# Tuning a minibinder against a Clostridium adenylyltransferase

The target is a probable nicotinate-nucleotide adenylyltransferase from Clostridium.

Target sequence: MTNKAILGGTFDPIHNAHINVAYEALEKFNLEEIIFIPAGNPPHKINLKKTPAHIRYEMVKLAIEKEKRFSISDFEIKAKGLSYTYKTLKYFKEKEPETNWYFITGEDCLSYLEHWKHIDKVFDMCNFVIFSRKGFKEKEEIIKKKKHILDKYGNKILFMDTSILDISSTKIRNRVKEGKEISFYLPDKVYKFIFENNLYK

Starting binder sequence: QVDVEDYDEKDFVKAILLAMKAQIAWMRGNDKLYKKRLKKFKKQLNKASKKYKFSLEEAFQIQLDIGGEVWFKYKDKVFKQ

Predicted complex (target, then binder):
Amino acid sequence: MTNKAILGGTFDPIHNAHINVAYEALEKFNLEEIIFIPAGNPPHKINLKKTPAHIRYEMVKLAIEKEKRFSISDFEIKAKGLSYTYKTLKYFKEKEPETNWYFITGEDCLSYLEHWKHIDKVFDMCNFVIFSRKGFKEKEEIIKKKKHILDKYGNKILFMDTSILDISSTKIRNRVKEGKEISFYLPDKVYKFIFENNLYK
Amino acid sequence: QVDVEDYDEKDFVKAILLAMKAQIAWMRGNDKLYKKRLKKFKKQLNKASKKYKFSLEEAFQIQLDIGGEVWFKYKDKVFKQ
């Protein structure tokens, strides 16, 4: 049986916490491949004050290039209309109907999971995995939403604890604006790409 | 909704490059250059919209749809500013 995962995200930029989650998932679920899928373009409003999808794609490509079990797809970048998980999963499931698919996302999605288009069909197409922060105290609002989602979808969600590096794309972007060091948060080639092109200033 | 096969992609290349150059100027903190390139981008997008009788939203979507191929072909040129 072939096991593969999709790891979606904006990746603005991709960082070492993303890579850590990917390696934890490879081991936990015995995956042959993880496909990184950078989020697509925003909807109908013309707004160029956003990191281009293709720059985000390039940074992911640089971050994963030496790991043969990681690959990248431009599916969401090329997709017409709004990007949402159902469309992405349908595409990959149809390409590889015999593959056992995992979809990997962070715990913050619990607040909005009920608003995902075709969420029941998403659960039918994959093993839905939520990574949680091991050893961090959860806010009561998150605990309440988690219980609600577990009551409705709990038998369809795989929860896993993992070591989560306290790294975020927002923290990295803010540190660049402040002239602070960021090299330790990023794969070397992603750091060089940002630094040499003067991005996020 | 516009079918990608109903237009010549060459008519959108200049607009796509201007959009990318504007976004990079913004990422580099160059607000003056961003505004200059944004103005040129909107002009080029409007030109393509009129040629094919698309709405500006439809023309913008086409720019997004084919931008990946234009990016990979011209990325060195886009960063040289």

Every structure and every change in binding described here is a computed prediction, not a measurement.

## Binder helices against the target's loops

Round 1 gives the binder isoleucine in place of Ala19, aspartate in place of Trp26 and asparagine in place of Leu64. As a variant of the parent sequence, here the starting design, it is predicted to be a far weaker binder.

On helix 1, Trp26 lies against the target's Lys49 and Lys50, whereas Asp26 forms a salt bridge with Lys49 and gives up Lys50. Ile19 still meets the target's Leu48, but the binder's Gln23 and Tyr34 lose it. New charge pairing may be poor compensation for lost packing, though no single mutation can be blamed. All three are dropped.

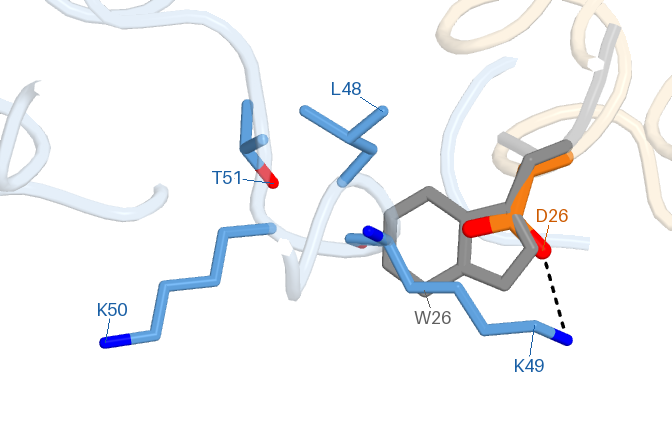
Aspartate (orange) in place of Trp26 (gray), with the target's Leu48, Lys49, Lys50 and Thr51 in blue. Throughout, dashed lines are the polar contacts of just the one model drawn; a bond that most other predictions lack is treated as absent in the text.

Round 2 puts lysine in place of Arg28, lysine in place of Phe60 and tyrosine in place of Trp71. This is expected to leave the binder holding the target far less tightly.

In the parent sequence, Arg28 hydrogen-bonds to the backbone of the target's Asn197. On helix 3, Phe60 covers the target's Ile46 and Leu48, and Trp71 its His54 and Ile55. The variant cannot be placed reliably on the target, so which change matters is unknown. It is set aside.

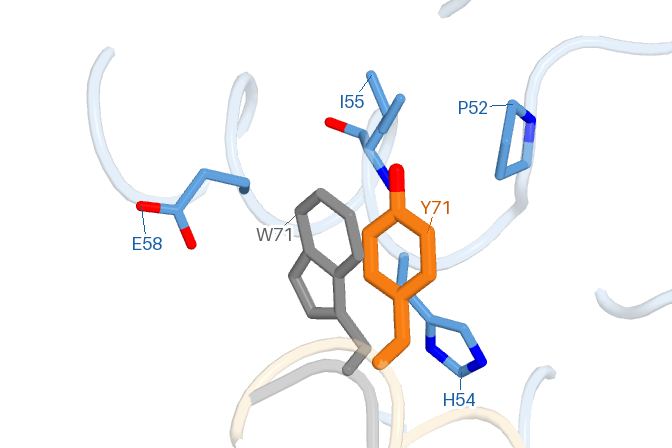
Tyrosine in place of Trp71, overlaid on the parent's pose, with the target's Pro52, His54, Ile55 and Glu58.

Round 3 tries leucine in place of Arg28, isoleucine in place of Phe41 and threonine in place of Leu64. According to the structural model, these mutations sharply decrease binding.

Leucine's side chain cannot supply arginine's hydrogen bond, and the ring removed from helix 2 is a packing partner of the target's Leu48. With no dependable structure for the variant, these remain possible causes only. The parent sequence stands.

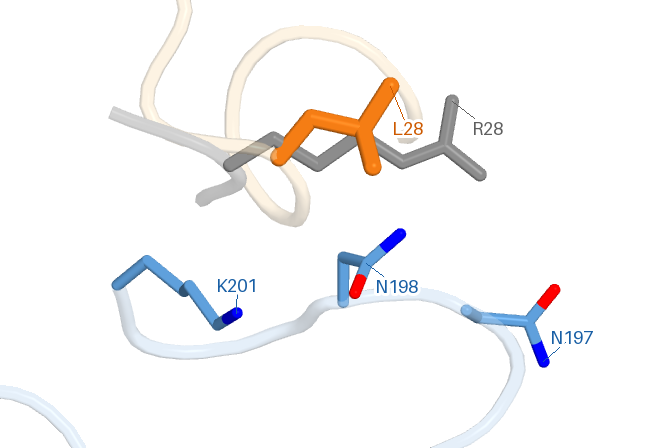
Leucine in place of Arg28, overlaid on the parent's pose, with the target's Asn197, Asn198 and Lys201.

Round 4 introduces aspartate in place of Ala19, phenylalanine in place of Leu64 and aspartate in place of Glu69. Binding is expected to decrease relative to the parent sequence.

Phe64 settles against the target's Asn41, Pro42 and Pro43, a stretch that leucine only grazes, and position 69 changes little. However, the binder's positions 19, 23, 34 and 38 all lose the target's Leu48. A carboxylate beside that hydrophobic side chain plausibly costs more than the new ring gains. None of the mutations is kept.

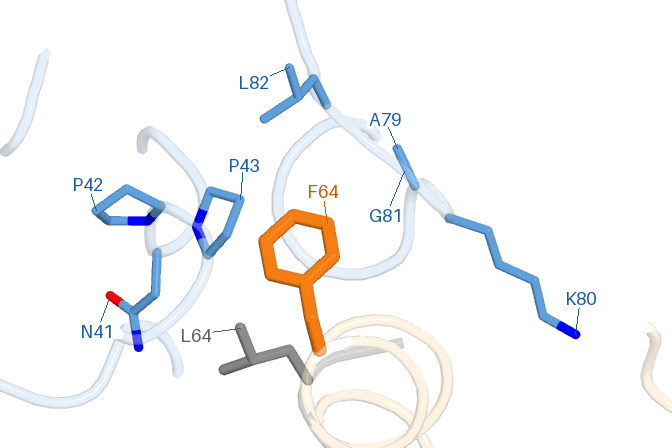
Phenylalanine in place of Leu64, with the parent binder overlaid on the new pose, near the target's Asn41, Pro42, Pro43 and Lys80.

## Around the target's His54, Ile55 and C-terminus

Round 5 brings valine in place of Met27, asparagine in place of Gln61 and histidine in place of Gly67. Next to the parent sequence, the variant is predicted to bind about equally well.

Val27 retains the target's Thr51 and a backbone hydrogen bond with its Tyr200, but loses Leu199 and Lys201. Asn61 and His67 find no lasting partner. Gains elsewhere, such as a hydrogen bond from the binder's Asp65 to the backbone of the target's Gly81, may offset the losses. The parent sequence is retained.

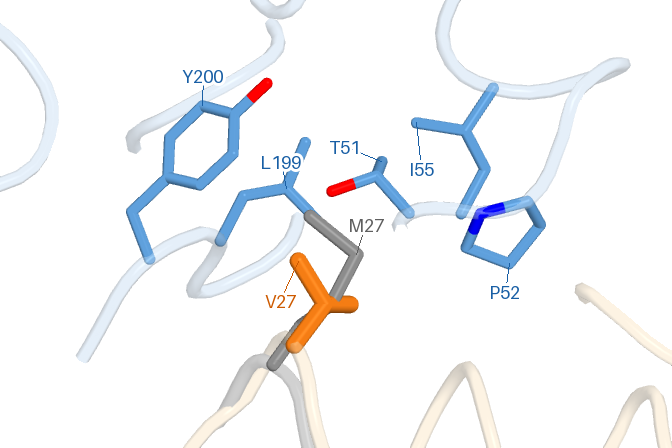
Valine in place of Met27, with the target's Thr51, Pro52, Leu199 and Tyr200.

Round 6 tests methionine in place of Phe79. This variant is modelled as a stronger binder than the parent sequence.

Near the end of helix 3, Phe79 rests on the target's Ile55, Phe193 and Asn197. Met79 keeps Ile55 and Asn197 and adds nothing, so the contacts do not explain the gain. Perhaps a flexible hydrophobic chain fits here more easily than a rigid ring. Met79 joins the parent sequence.

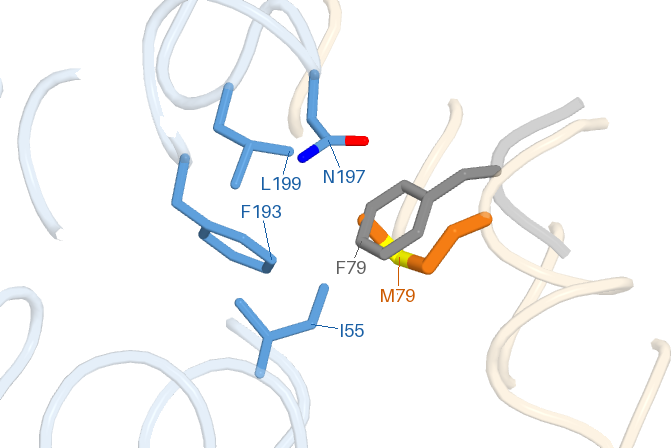
Methionine in place of Phe79, with the target's Ile55, Phe193, Asn197 and Leu199.

Round 7 puts alanine in place of Arg28. The prediction is that this leaves the binder attached far less tightly.

Arginine reaches the backbone of the target's Asn197 and lies along its Asn198. Alanine only brushes that region, and the binder's Ile24 also loses the target's Ile55. As a lone mutation, this isolates the value of Arg28, which probably comes from its reach and its hydrogen-bonding guanidinium group. Arginine stays.

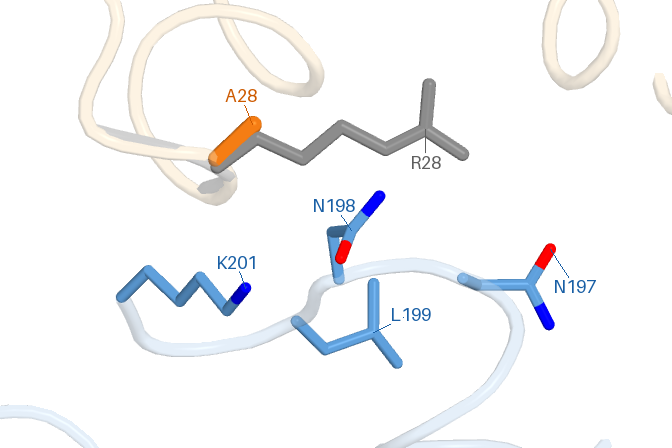
Alanine in place of Arg28, with the target's Asn197, Asn198, Leu199 and Lys201.

Round 8 tries glutamate in place of Gly67. According to the structural model, binding is essentially unaffected.

Glycine merely skims the target's His54, and glutamate makes no steady contact. The binder's Tyr34 and Leu38 pick up the target's Asn47, and Glu69 meets the target's Lys78, without evident net benefit. The parent sequence is unchanged.

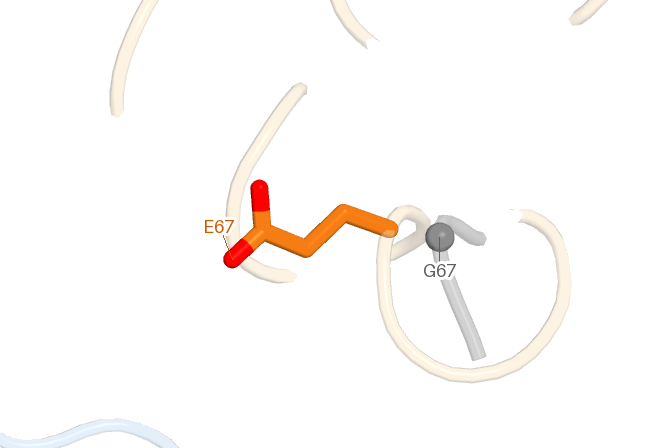
Glutamate in place of Gly67, with no target residue near enough to be drawn.

Round 9 introduces glutamate in place of Trp71. With this mutation, binding is expected to fall steeply relative to the parent sequence.

Glu71 hydrogen-bonds to the backbone of the target's Ala53 and His54, at the start of a helix, where a carboxylate is usually welcome. Yet the binder's positions 71 and 24 lose the target's Ile55, and its Lys75 loses a salt bridge to the target's Glu58. In this setting the new bonds may not repay the removal of the large ring, though the contacts alone do not settle the cause. The variant is discarded.

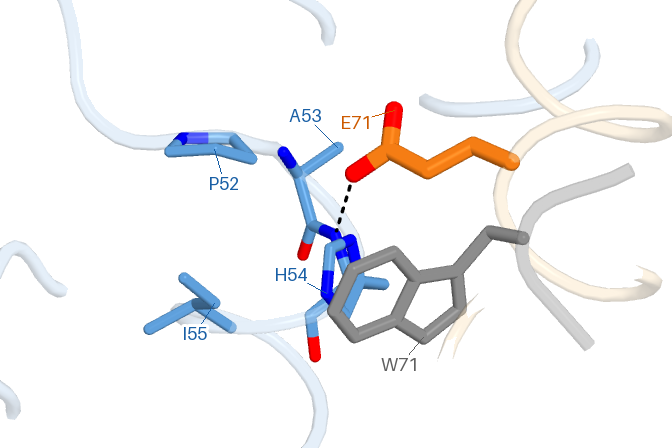
Glutamate in place of Trp71, with the target's Pro52, Ala53, His54 and Ile55.

Round 10 combines arginine in place of Met27, lysine in place of Arg28 and asparagine in place of Asp65. Next to the parent sequence, the variant is predicted to bind far worse.

Met27 normally nestles against the target's Thr51, Leu199 and Tyr200, a largely nonpolar patch that may resist a charge. Lysine keeps the charge of Arg28 but not its hydrogen-bonding geometry, and Asn65 removes a negative charge beside the target's Lys80. No reliable pose emerges to separate these effects, and nothing carries forward.

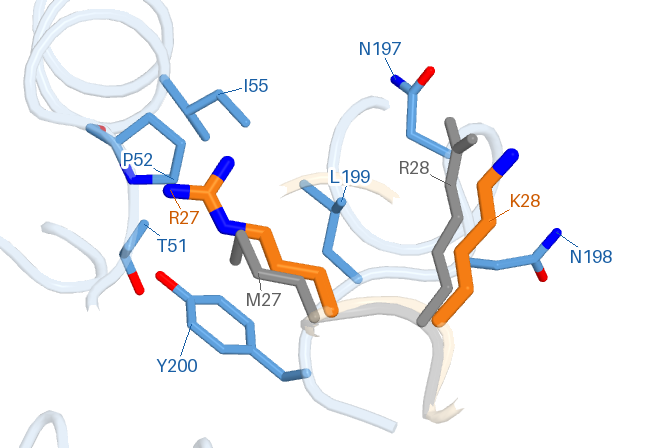
Arginine in place of Met27 and lysine in place of Arg28, overlaid on the parent's pose, with the target's Thr51 and Asn197 through Tyr200.

Round 11 has alanine in place of Arg28, phenylalanine in place of Asp65 and tyrosine in place of Trp71. The result is computed to be a far weaker binder than the parent sequence.

Ala28 again loses the bond to the target's Asn197. Phe65 stays against the target's Lys80 but cannot hydrogen-bond to its Gly81, while Tyr71 keeps the target's His54 without Ile55. Judging from round 7, Ala28 could suffice to explain the drop. The parent sequence remains.

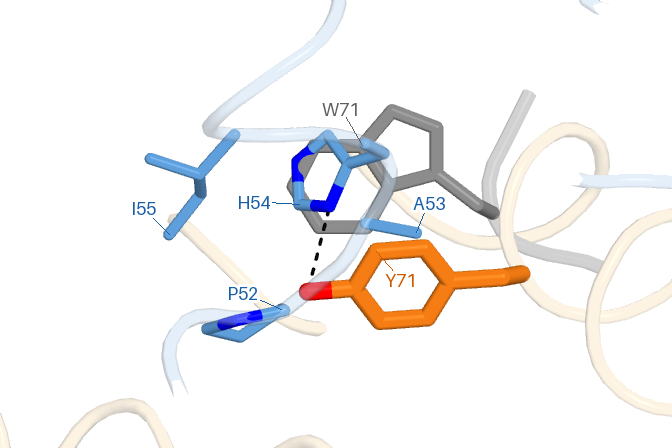
Tyrosine in place of Trp71, with the target's Pro52, Ala53, His54 and Ile55.

Round 12 puts valine in place of Ile62, methionine in place of Trp71 and phenylalanine in place of Met79. These mutations are expected to leave the binder gripping the target much less tightly.

Ile62 has no regular partner on the target, Met71 removes the ring from the target's His54 and Ile55, and Phe79 reverses round 6. The variant's placement is too uncertain to reveal new contacts, and it is not kept.

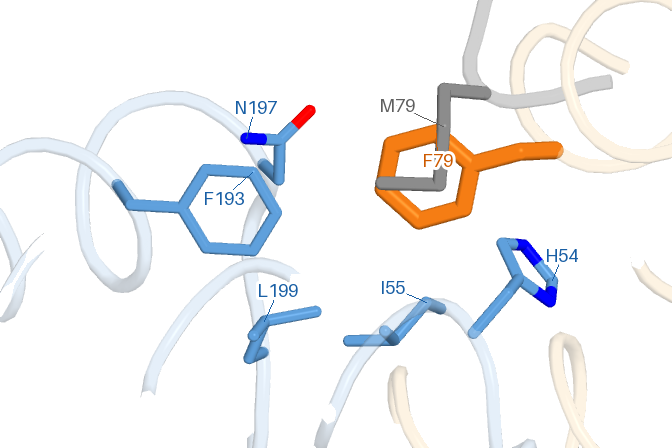
Phenylalanine in place of Met79, with the target's His54, Ile55, Phe193 and Asn197.

Round 13 combines histidine in place of Gln63, glutamate in place of Gly67 and glutamate in place of Trp71. According to the structural model, this increases binding.

Glu71 again bonds to the backbone of the target's Ala53 and His54. This time Glu67 also engages, lying against the target's Asn41 and forming a salt bridge with its Lys50, while the binder's Leu64 meets the target's His44. His63 has no stable contact.

The binder's Ile24 and Lys75 lose the same partners as in round 9, so those losses are tolerable. Alone, Glu67 is neutral and Glu71 very costly, which suggests that the mutations cooperate, perhaps by reseating helix 3. The part played by His63 is unknown. All three enter the parent sequence.

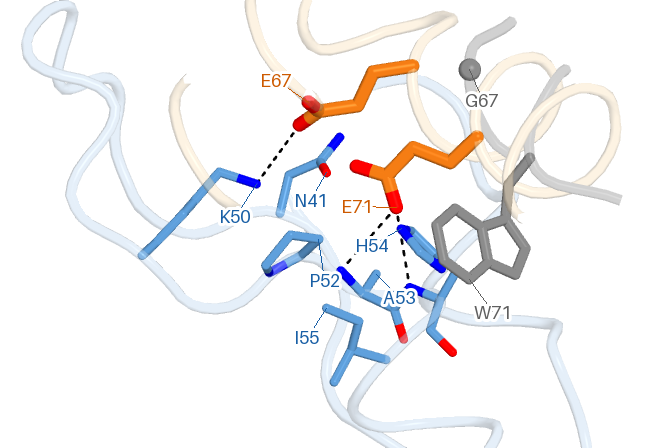
Glutamates in place of Trp71 and Gly67, with the target's Asn41, Lys50, Ala53 and His54.

## Along the target's loop from His44 to Pro52

Round 14 tries serine in place of Arg28, lysine in place of Phe60 and tyrosine in place of Glu71. Binding is expected to decrease relative to the parent sequence.

Ser28 loses the hydrogen bond to the target's Asn197. Phe60 spans the target's His44, Lys45, Ile46 and Leu48, of which Lys60 retains only Ile46. Tyr71 leans on the target's Pro52, Ala53 and His54 but lacks glutamate's backbone bonds. Any of these losses could contribute, and the variant is dropped.

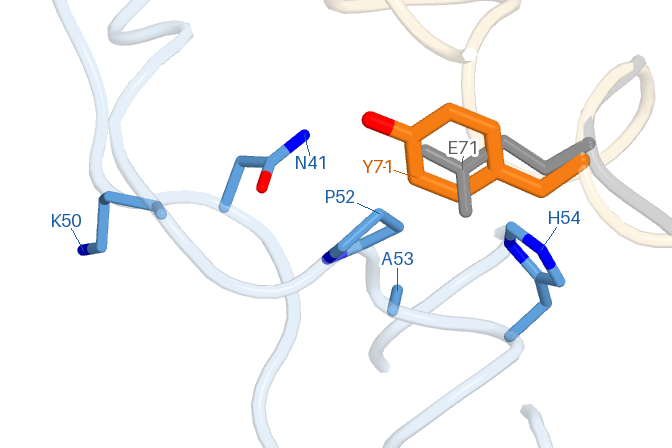
Tyrosine in place of Glu71, with the target's Lys50, Pro52, Ala53 and His54.

Round 15 brings methionine in place of Gln23, tyrosine in place of Trp26 and serine in place of Arg28. Beside the parent sequence, this variant is predicted to bind far worse.

All three positions lie on the binding face of helix 1, where Gln23 touches the target's Leu48 and Pro52, and Trp26 its Lys49 and Lys50. Losing Arg28 is a likely cause, but without a trustworthy pose the other mutations cannot be judged. The parent sequence holds.

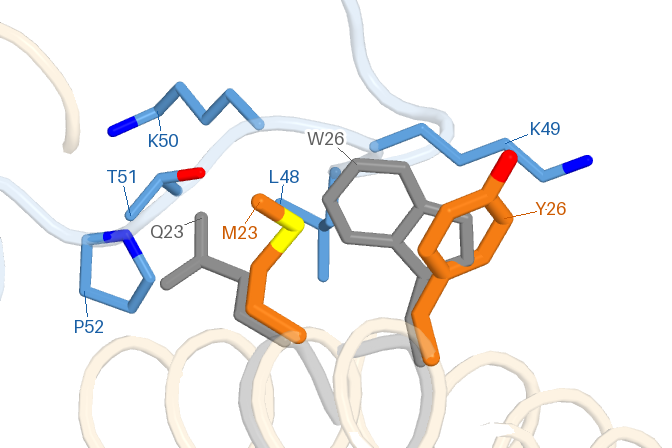
Tyrosine in place of Trp26 and methionine in place of Gln23, overlaid on the parent's pose, with the target's Leu48 through Pro52.

Round 16 introduces lysine in place of Leu33, phenylalanine in place of Leu45 and threonine in place of Phe60. As a variant of the parent sequence, it is predicted to be a stronger binder.

On helix 2, Phe45 presses against the target's Ile46, which leucine scarcely reaches, while Lys33 stays out of the interface. The smaller Thr60 keeps the target's Lys45 and Ile46. The binder's His63 now also meets Ile46, and its Tyr34 trades the target's Asn47 for Leu48. Moving aromatic bulk from helix 3 to helix 2 may cradle this loop better, though no mutation is tested alone. All three are kept.

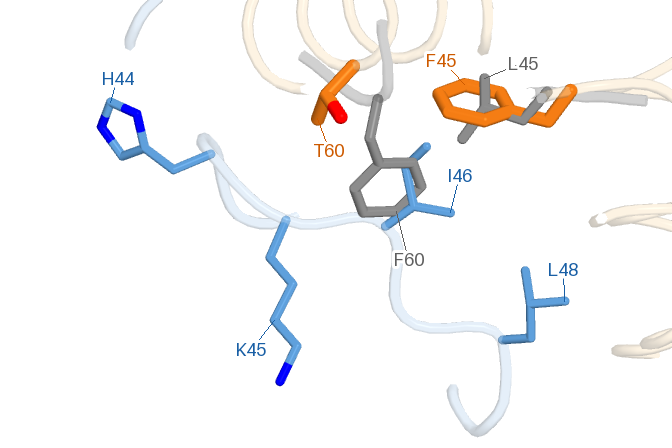
Threonine in place of Phe60 and phenylalanine in place of Leu45, with the target's His44, Lys45, Ile46 and Leu48.

## The whole interface

The best design overall comes from round 16 and differs from the start by Lys33, Phe45, Thr60, His63, Glu67, Glu71 and Met79. It is predicted to bind far better than the starting design, with a confidently modelled interface.

Final binder sequence: QVDVEDYDEKDFVKAILLAMKAQIAWMRGNDKKYKKRLKKFKKQFNKASKKYKFSLEEATQIHLDIEGEVEFKYKDKVMKQ

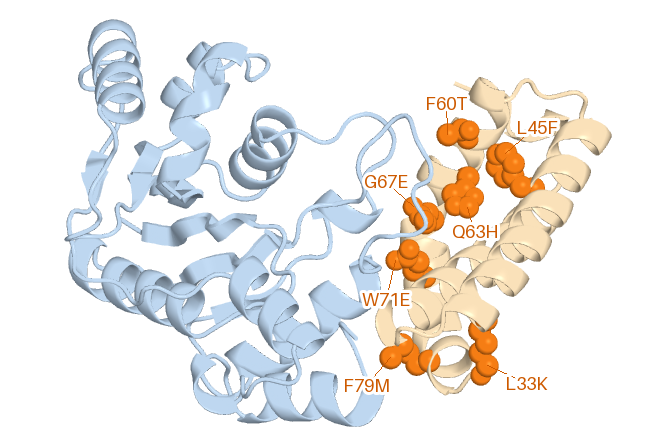
The final complex, with the target in pale blue, the binder in pale orange and the side chains that differ from the start as orange spheres.

At the target's C-terminus, the predictions favor keeping the binder's Arg28, since every variant lacking it fares worse. Beside it they favor a nonpolar residue such as Met27, and at position 79 methionine over phenylalanine.

Around the target's Ile46 and Leu48, they favor a largely hydrophobic cradle built from the binder's Ala19, Tyr34, Leu38, Phe41, Phe45 and Thr60, with Trp26 against the target's Lys49 and Lys50. Charges at binder positions 19, 26, 27 and 60 look best avoided, although each appears only alongside other mutations.

On helix 3, they favor Glu71 bonding to the backbone of the target's Ala53 and His54 when it comes with His63 and Glu67, the latter ending up hydrogen-bonded to the target's Asn41. Without those companions, the predictions favor leaving tryptophan at position 71.